Side-chain edits in a minibinder against a DUF3343 protein

The target was a DUF3343 domain-containing protein from Eubacteriales.

Target sequence: MRRPELEYLLTFSSFYKAMYARDKLMEQGIHSKQQRVPTQLLRTCGQALLVTGYDLQRIIAVLSENQISTRGIFQAVTSNGTKEYQHI

Starting binder sequence: NEGEDPGDSPEEREFIRLANSLMAEEGPEMYREVASLMEKYGKAKAKELFKEKLLKRLEARGVELSEEQLERLATAFFNFHLRKYRAELRRRQ

Modelled complex:
Amino acid sequence: MRRPELEYLLTFSSFYKAMYARDKLMEQGIHSKQQRVPTQLLRTCGQALLVTGYDLQRIIAVLSENQISTRGIFQAVTSNGTKEYQHI
Amino acid sequence: NEGEDPGDSPEEREFIRLANSLMAEEGPEMYREVASLMEKYGKAKAKELFKEKLLKRLEARGVELSEEQLERLATAFFNFHLRKYRAELRRRQ
Repeated sequence: MRRPELEYLLTFSSFYKAMYARDKLMEQGIHSKQQRVPTQLLRTCGQALLVTGYDLQRIIAVLSENQISTRGIFQAVTSNGTKEYQHI
Repeated sequence: NEGEDPGDSPEEREFIRLANSLMAEEGPEMYREVASLMEKYGKAKAKELFKEKLLKRLEARGVELSEEQLERLATAFFNFHLRKYRAELRRRQ
């Protein structure tokens, strides 16, 4: 049984973009944690922001307002008692 | 196919490459600068002085940025290092 979480991983090709995106999210009160992209999600090196407890539409609005493109966005989903990330 | 985010203009990609190079090569020194400035001044003055140092850093590399780009870079770098500095201060308590 799948259970989507209010937890997203925003992925970027570069350290600077993740850093900049984190700054813009914080300006709107959206906390995030910068980390390396888990290798099981993407085969190439990259940076991600882990964002927990916020609606996706709010996150996307901030990125759009600041012309920040992502490599992809993943949502945490609990499936059969385990957490995994699904590309959205 | 790989290595770049969709939607980035060539100009934005060049700016991002510069920003990544600066952080990789001079990140520790920039951290020390931010920490030192915050020990002496308030946040607003510390950021102003850090931006001046960043401009000199860019001039030494022969790089010219628009005022918008400089402000964007200075803000991102200052805030990143300020967060590290504040986390370090909390660990000391």

Every structure and effect described here was computed by a predictive model, and no binding was measured.

The first round changed D to Q at position 8, in the binder's N-terminal loop, where the aspartate formed a salt bridge with target K17 and a hydrogen bond with target S69. Predicted affinity fell relative to the starting design, which remained the parent, the best design so far. The variant could not be placed reliably, perhaps because this parent needed the charge pair to steady its loop.

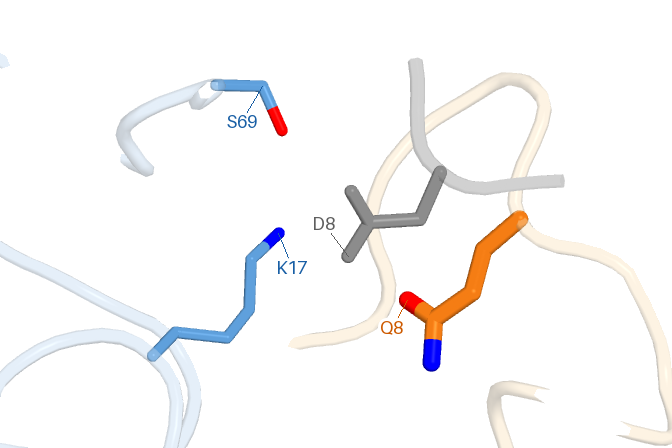
D to Q at position 8, with the old side chain in gray, the new in orange, and target K17 and S69 in blue. Dashes in these pictures mark polar contacts in a single prediction; only those that persist from model to model count as bonds in the text.

Round two combined F to W at position 15, I to L at position 16 and R to D at position 83. In helix 1, binder F15 and I16 lay against target Y16, with I16 also reaching target K17; in helix 3, R83 sat beside the like-charged target R22. The modelled interaction got weaker. No dependable structure emerged, and no single edit could be blamed.

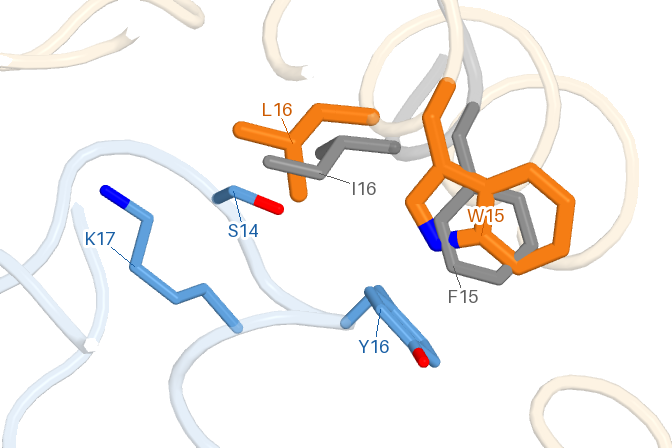
I to L at position 16 and F to W at position 15, with target S14, Y16 and K17.

In round three the edit was R to Y at position 72, in helix 3, where arginine hydrogen-bonded to target Y16 and rested against target Y20. Predicted affinity fell sharply, leaving the binding geometry uncertain. A rigid, neutral ring probably could not fit these tyrosines as a long, flexible cation did.

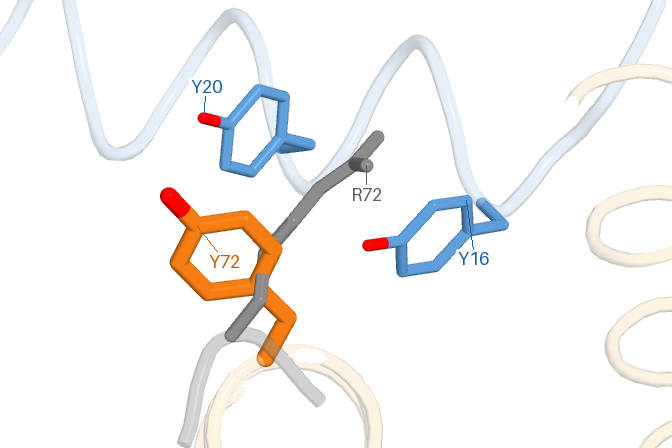
R to Y at position 72, beside target Y16 and Y20.

Round four tried G to A at position 3, a loop residue that only grazed target S13 and R71. The modelled interaction was about as strong as before, and the parent was kept. The alanine's backbone hydrogen-bonded to target S13, apparently to little benefit.

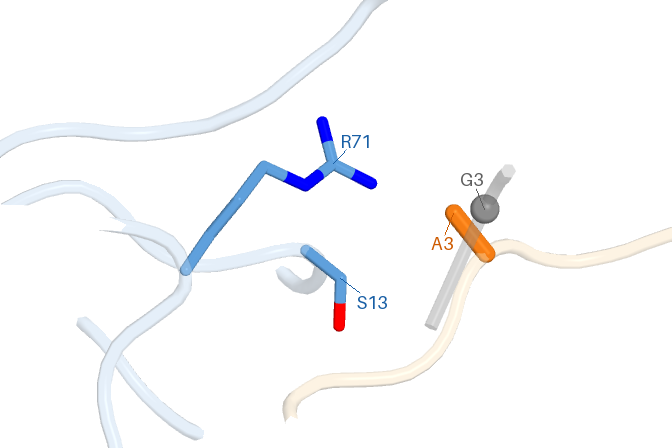
G to A at position 3, near target S13 and R71.

Round five returned to the arginine contacting target Y16 and Y20, with R to L at position 72. A large fall in predicted affinity followed, and no clear binding mode was found. Since leucine and tyrosine both fared badly, hydrophobic bulk seemed no substitute for arginine's reach and charged tip.

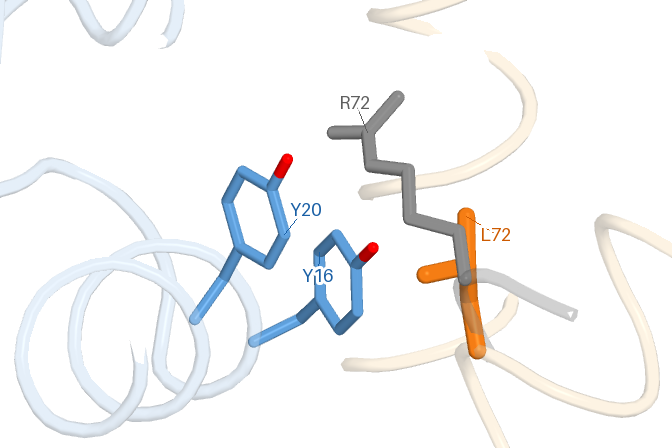
R to L at position 72, beside target Y16 and Y20.

Round six made three edits: D to G at position 5, D to Y at position 8 and I to V at position 16. Binder D5, in the loop, touched target F12 and T70, hydrogen-bonded to target S13 and paired with target K17 and R71. D8 contacted target K17 and S69, and I16 target Y16 and K17. The modelled interaction weakened. The new contacts were uncertain, but removing two carboxylates from a basic patch was a plausible cause.

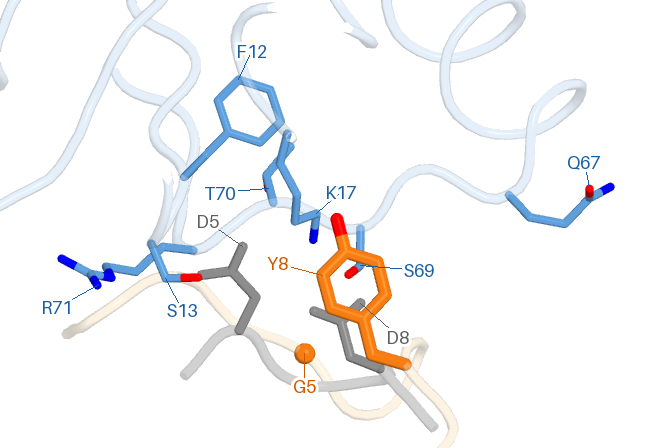
D to G at position 5 and D to Y at position 8, overlaid on the parent's pose near target S13, K17, S69 and R71.

Round seven joined G to S at position 3 with two helix 3 edits, L to V at position 73 and T to K at position 75. L73 leaned on target Y16, while G3 brushed target S13 and R71, and T75 target D23. Predicted affinity held level, and the edits were not retained. S3 and V73 made only marginal contact, and K75 paired with target E27 but approached the like-charged target K24. Binder R72 lost its hydrogen bond to target Y16. Gains and losses may have cancelled, or each may have been small.

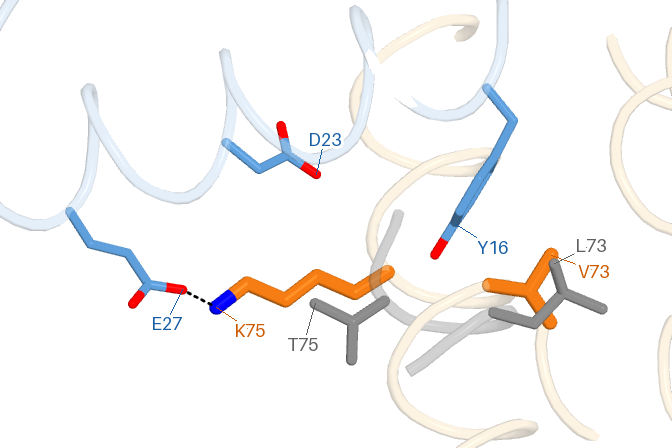
T to K at position 75 and L to V at position 73, with target Y16, D23 and E27.

In round eight, M to T at position 23 replaced a helix 1 methionine lying across target F15 and M19. The modelled interaction was essentially unchanged in strength, so the parent stayed. Threonine reached only target F15, suggesting that the other contact was dispensable.

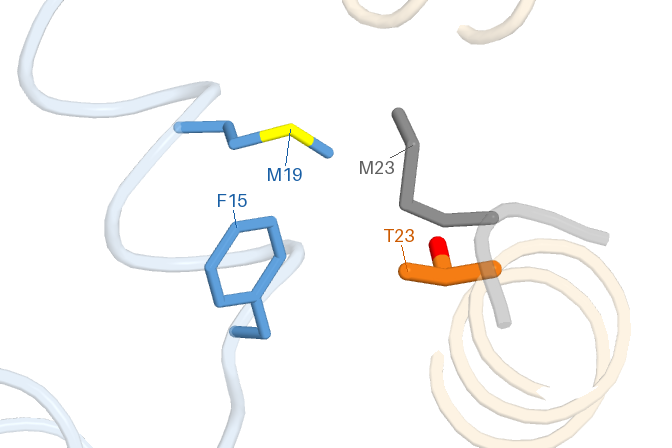
M to T at position 23, with target F15 and M19.

Round nine changed N to K at position 79, in helix 3, where asparagine touched and hydrogen-bonded to target D23. Predicted affinity dropped, and the complex was poorly defined. Although lysine offered a complementary charge, the short amide probably suited the spacing better.

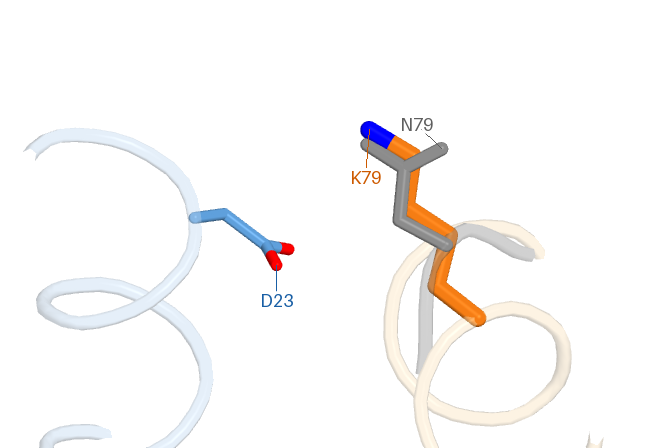
N to K at position 79, with target D23.

Round ten brought together E to P at position 2, D to N at position 5 and M to V at position 23. Loop residue E2 had no lasting partner, D5 held its network around target S13, K17 and R71, and M23 covered target F15 and M19. The result was a weaker modelled interaction, with no trustworthy placement. Losing the charge of D5 was a likely contributor, though that edit was not isolated.

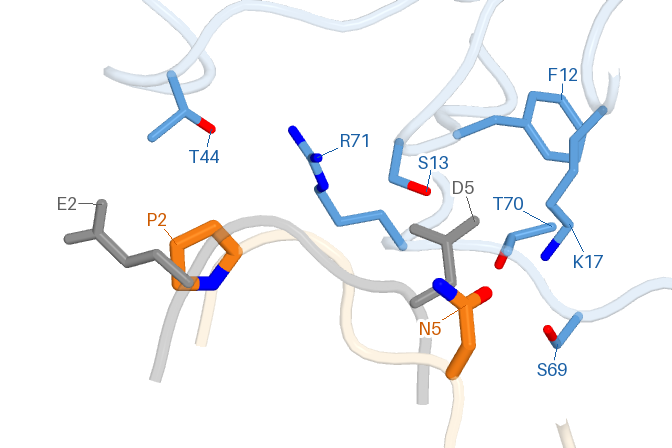
D to N at position 5 and E to P at position 2, overlaid on the parent's pose with target residues including S13, K17, T44 and R71.

Round eleven comprised G to Y at position 3, R to Y at position 72 and F to I at position 80. G3 skimmed target S13 and R71, R72 engaged target Y16 and Y20, and F80, in helix 3, sat against target F15 and M19. Predicted affinity fell steeply, and the geometry was unresolved. The edit at position 72 had been similarly costly alone, so little could be learned about the others.

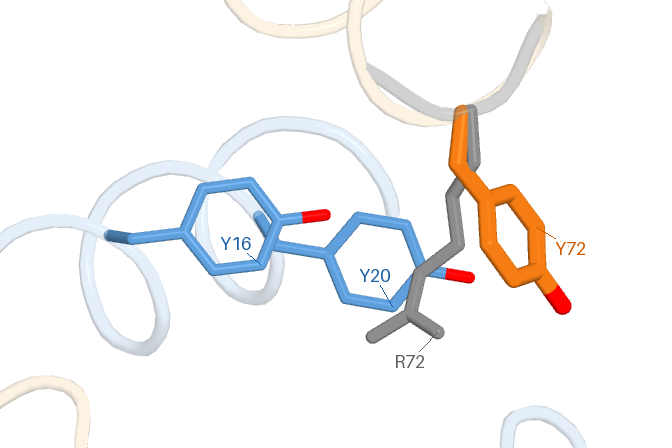
R to Y at position 72, overlaid on the parent's pose beside target Y16 and Y20.

Round twelve changed N to D at position 20, in helix 1, where asparagine hydrogen-bonded to the backbone of target Y16. The modelled interaction became much stronger, and this variant became the parent. Aspartate nestled against target S14 and hydrogen-bonded to it and to the backbone of target F15 and Y16. Those two residues begin a helix, where free backbone NH groups and a partial positive charge favor a carboxylate. The aspartate probably capped that helix more fully than the neutral amide could.

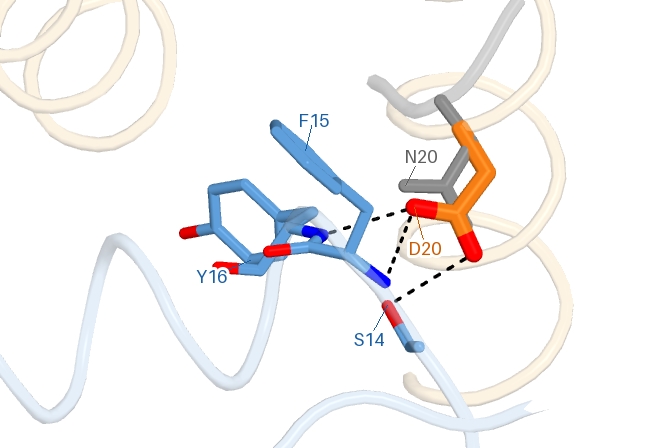
N to D at position 20, with target S14, F15 and Y16.

Round thirteen combined D to M at position 8, A to V at position 76 and R to H at position 83. D8 contacted target K17 and S69, A76 in helix 3 touched target Y16, and R83 lay against target R22 while pairing, in this parent, with target D23. Predicted affinity rose, and all three edits passed into the new parent. V76 spanned target Y16, M19 and Y20, H83 hydrogen-bonded to target R22, and M8 had no stable partner. Binder E4 took over the bonds from D5 to target S13 and gained a salt bridge to target K17, possibly compensating for D8. Fuller hydrophobic packing and reduced repulsion may both have helped, but their shares could not be separated.

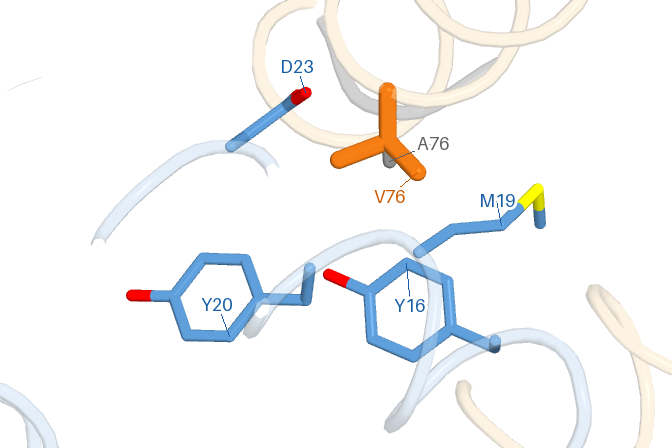
A to V at position 76, with target Y16, M19, Y20 and D23.

Round fourteen made the edits E to F at position 4, M to E at position 23 and H to E at position 83. Loop residue E4 bonded to target S13, K17 and S69, M23 covered target F15 and M19, and H83 bonded to target R22. The modelled interaction became far weaker. F4 found no consistent contact, E23 touched only target F15, and binder F77 lost target M19. E83 paired with target R22 and binder E2 picked up target S13, but these gains apparently could not offset losing the E4 anchor and putting a charge on a nonpolar surface.

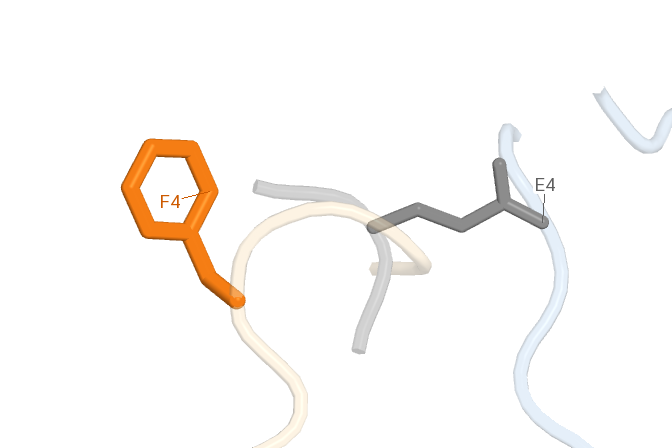
E to F at position 4, with the parent overlaid on the new pose and no target residue near enough to draw.

In round fifteen, F to Y at position 80 added a hydroxyl to the ring facing target F15 and M19. Predicted affinity scarcely moved, and the parent kept phenylalanine. Tyrosine preserved both contacts and also reached target Q34, suggesting that the shared ring did the useful work.

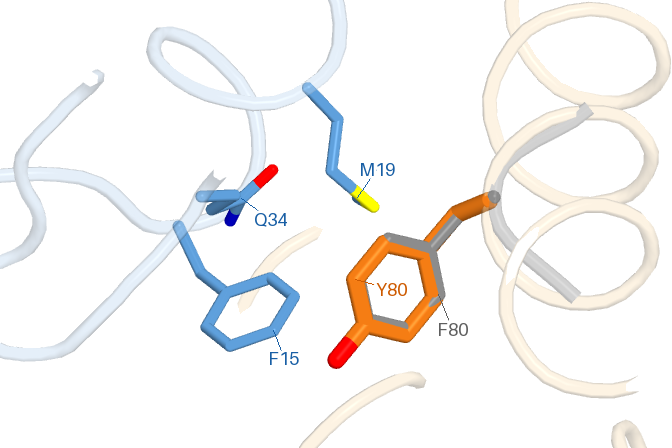
F to Y at position 80, with target F15, M19 and Q34.

Round sixteen tested L to N at position 73, where leucine leaned on target Y16. The modelled interaction was neither appreciably stronger nor weaker, and the parent stood. Asparagine still touched that tyrosine and hydrogen-bonded to it, while binder R72 traded its own bond there for contact with target Y20. Nearby packing also shifted, so the site seemed to allow several comparable arrangements.

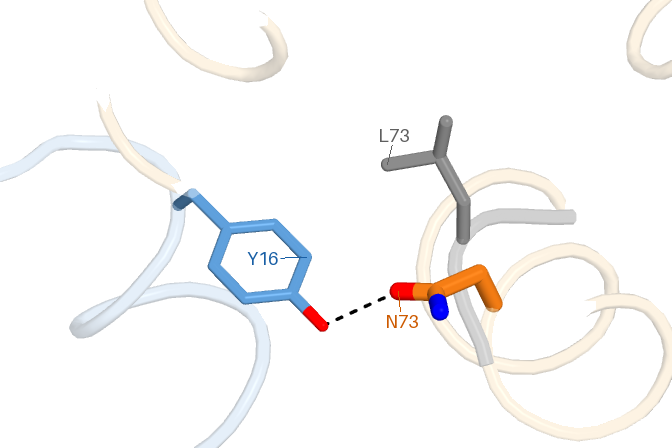
L to N at position 73, beside target Y16.

Round seventeen introduced F to D at position 15, I to K at position 16 and R to E at position 72. All three original binder residues contacted target Y16, and I16 also met target K17. There was a large fall in predicted affinity, with no reliable arrangement of the chains. Likely causes included stripping nonpolar cover from the tyrosine, placing two lysines together and reversing the charge at position 72.

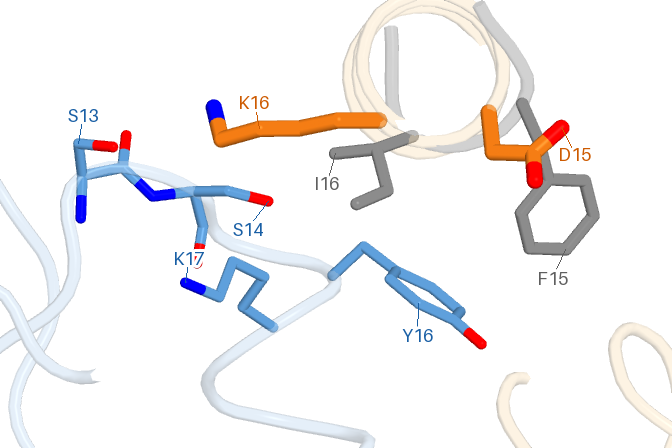
I to K at position 16 and F to D at position 15, overlaid on the parent's pose near target S13, S14, Y16 and K17.

Round eighteen changed E to D at position 4, D to S at position 20 and R to V at position 72. E4 bonded to target S13, K17 and S69, D20 to target S14 through Y16, and R72 to target Y16. The modelled interaction weakened greatly, and the new contacts could not be established. Losing the helix-capping carboxylate and the arginine could explain this, leaving the effect of the shorter acid at position 4 unknown.

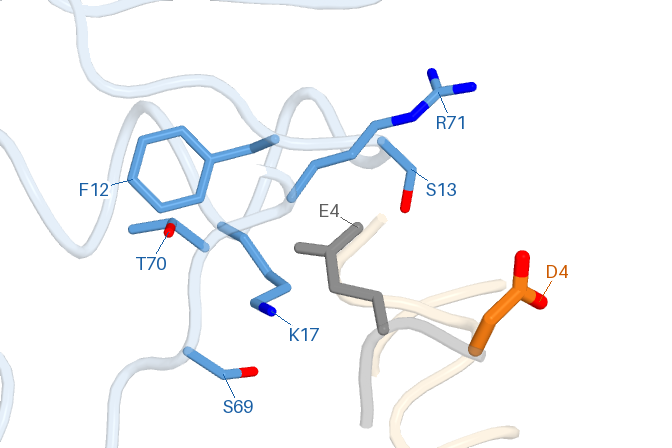
E to D at position 4, overlaid on the parent's pose near target S13, K17, S69 and R71.

Round nineteen combined D to S at position 5, V to Y at position 76 and F to Y at position 77. D5 bonded to target K17 and S69, V76 spanned target Y16, M19 and Y20, and its helix neighbor F77 touched target M19. Predicted affinity fell a long way. Both tyrosines kept the old contacts, and Y76 added a hydrogen bond to target D23, but S5 hardly reached its partners and binder E4 lost its bonds to target S13 and K17. The loop had probably loosened, through the lost charge or because the added bulk shifted the binder.

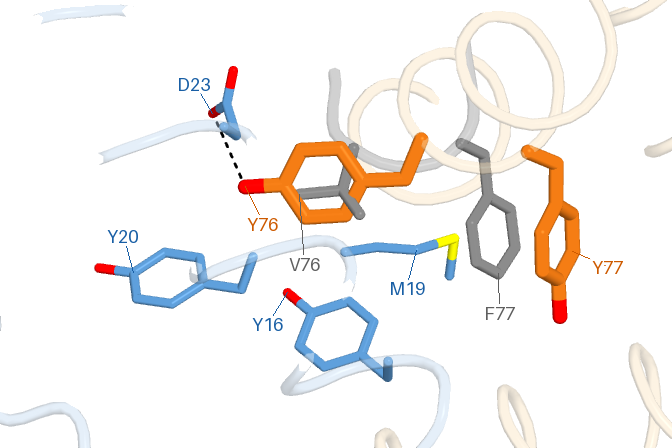
V to Y at position 76 and F to Y at position 77, with target Y16, M19, Y20 and D23.

The best design overall came from round thirteen, with a confidently modelled interface and a predicted affinity far above that of the start. It carried D to M at position 8, N to D at position 20, A to V at position 76 and R to H at position 83.

Final binder sequence: NEGEDPGMSPEEREFIRLADSLMAEEGPEMYREVASLMEKYGKAKAKELFKEKLLKRLEARGVELSEEQLERLATVFFNFHLHKYRAELRRRQ

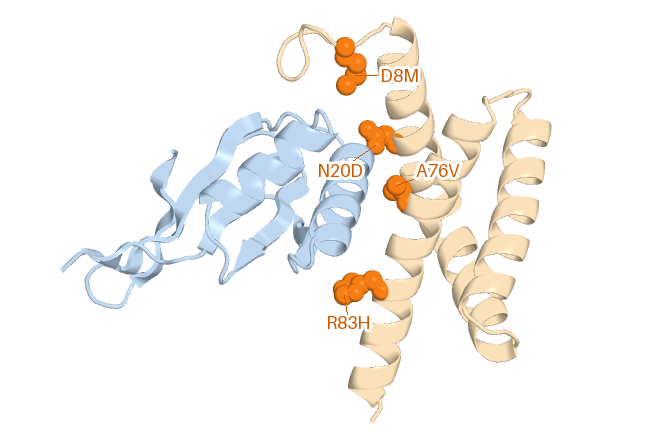
The final complex, with the target in pale blue, the binder in pale orange and the side chains that differ from the start as orange spheres.

The predictions most clearly favored aspartate at binder position 20, facing the helix start at target S14 through Y16, and arginine at position 72, beside target Y16 and Y20. They also favored an acidic binder loop against target S13, K17 and S69, supplied in the best design by E4 and D5. Nonpolar binder side chains at positions 15, 16, 19, 76 and 77 covered target Y16 and M19, and an aromatic ring at position 80 met target F15 and M19. Asparagine was preferred to lysine at position 79, opposite target D23. Valine at 76 and histidine at 83, the latter facing target R22, were supported only as part of a group.

Positions 3, 23 and 73 tolerated the small neutral replacements tried. The predictions disfavored replacing binder R72, as well as combinations that removed the loop's anchoring acids or put charges on the nonpolar face. An added salt bridge or hydrogen bond did not reliably raise predicted affinity, least of all when existing anchors were lost with it.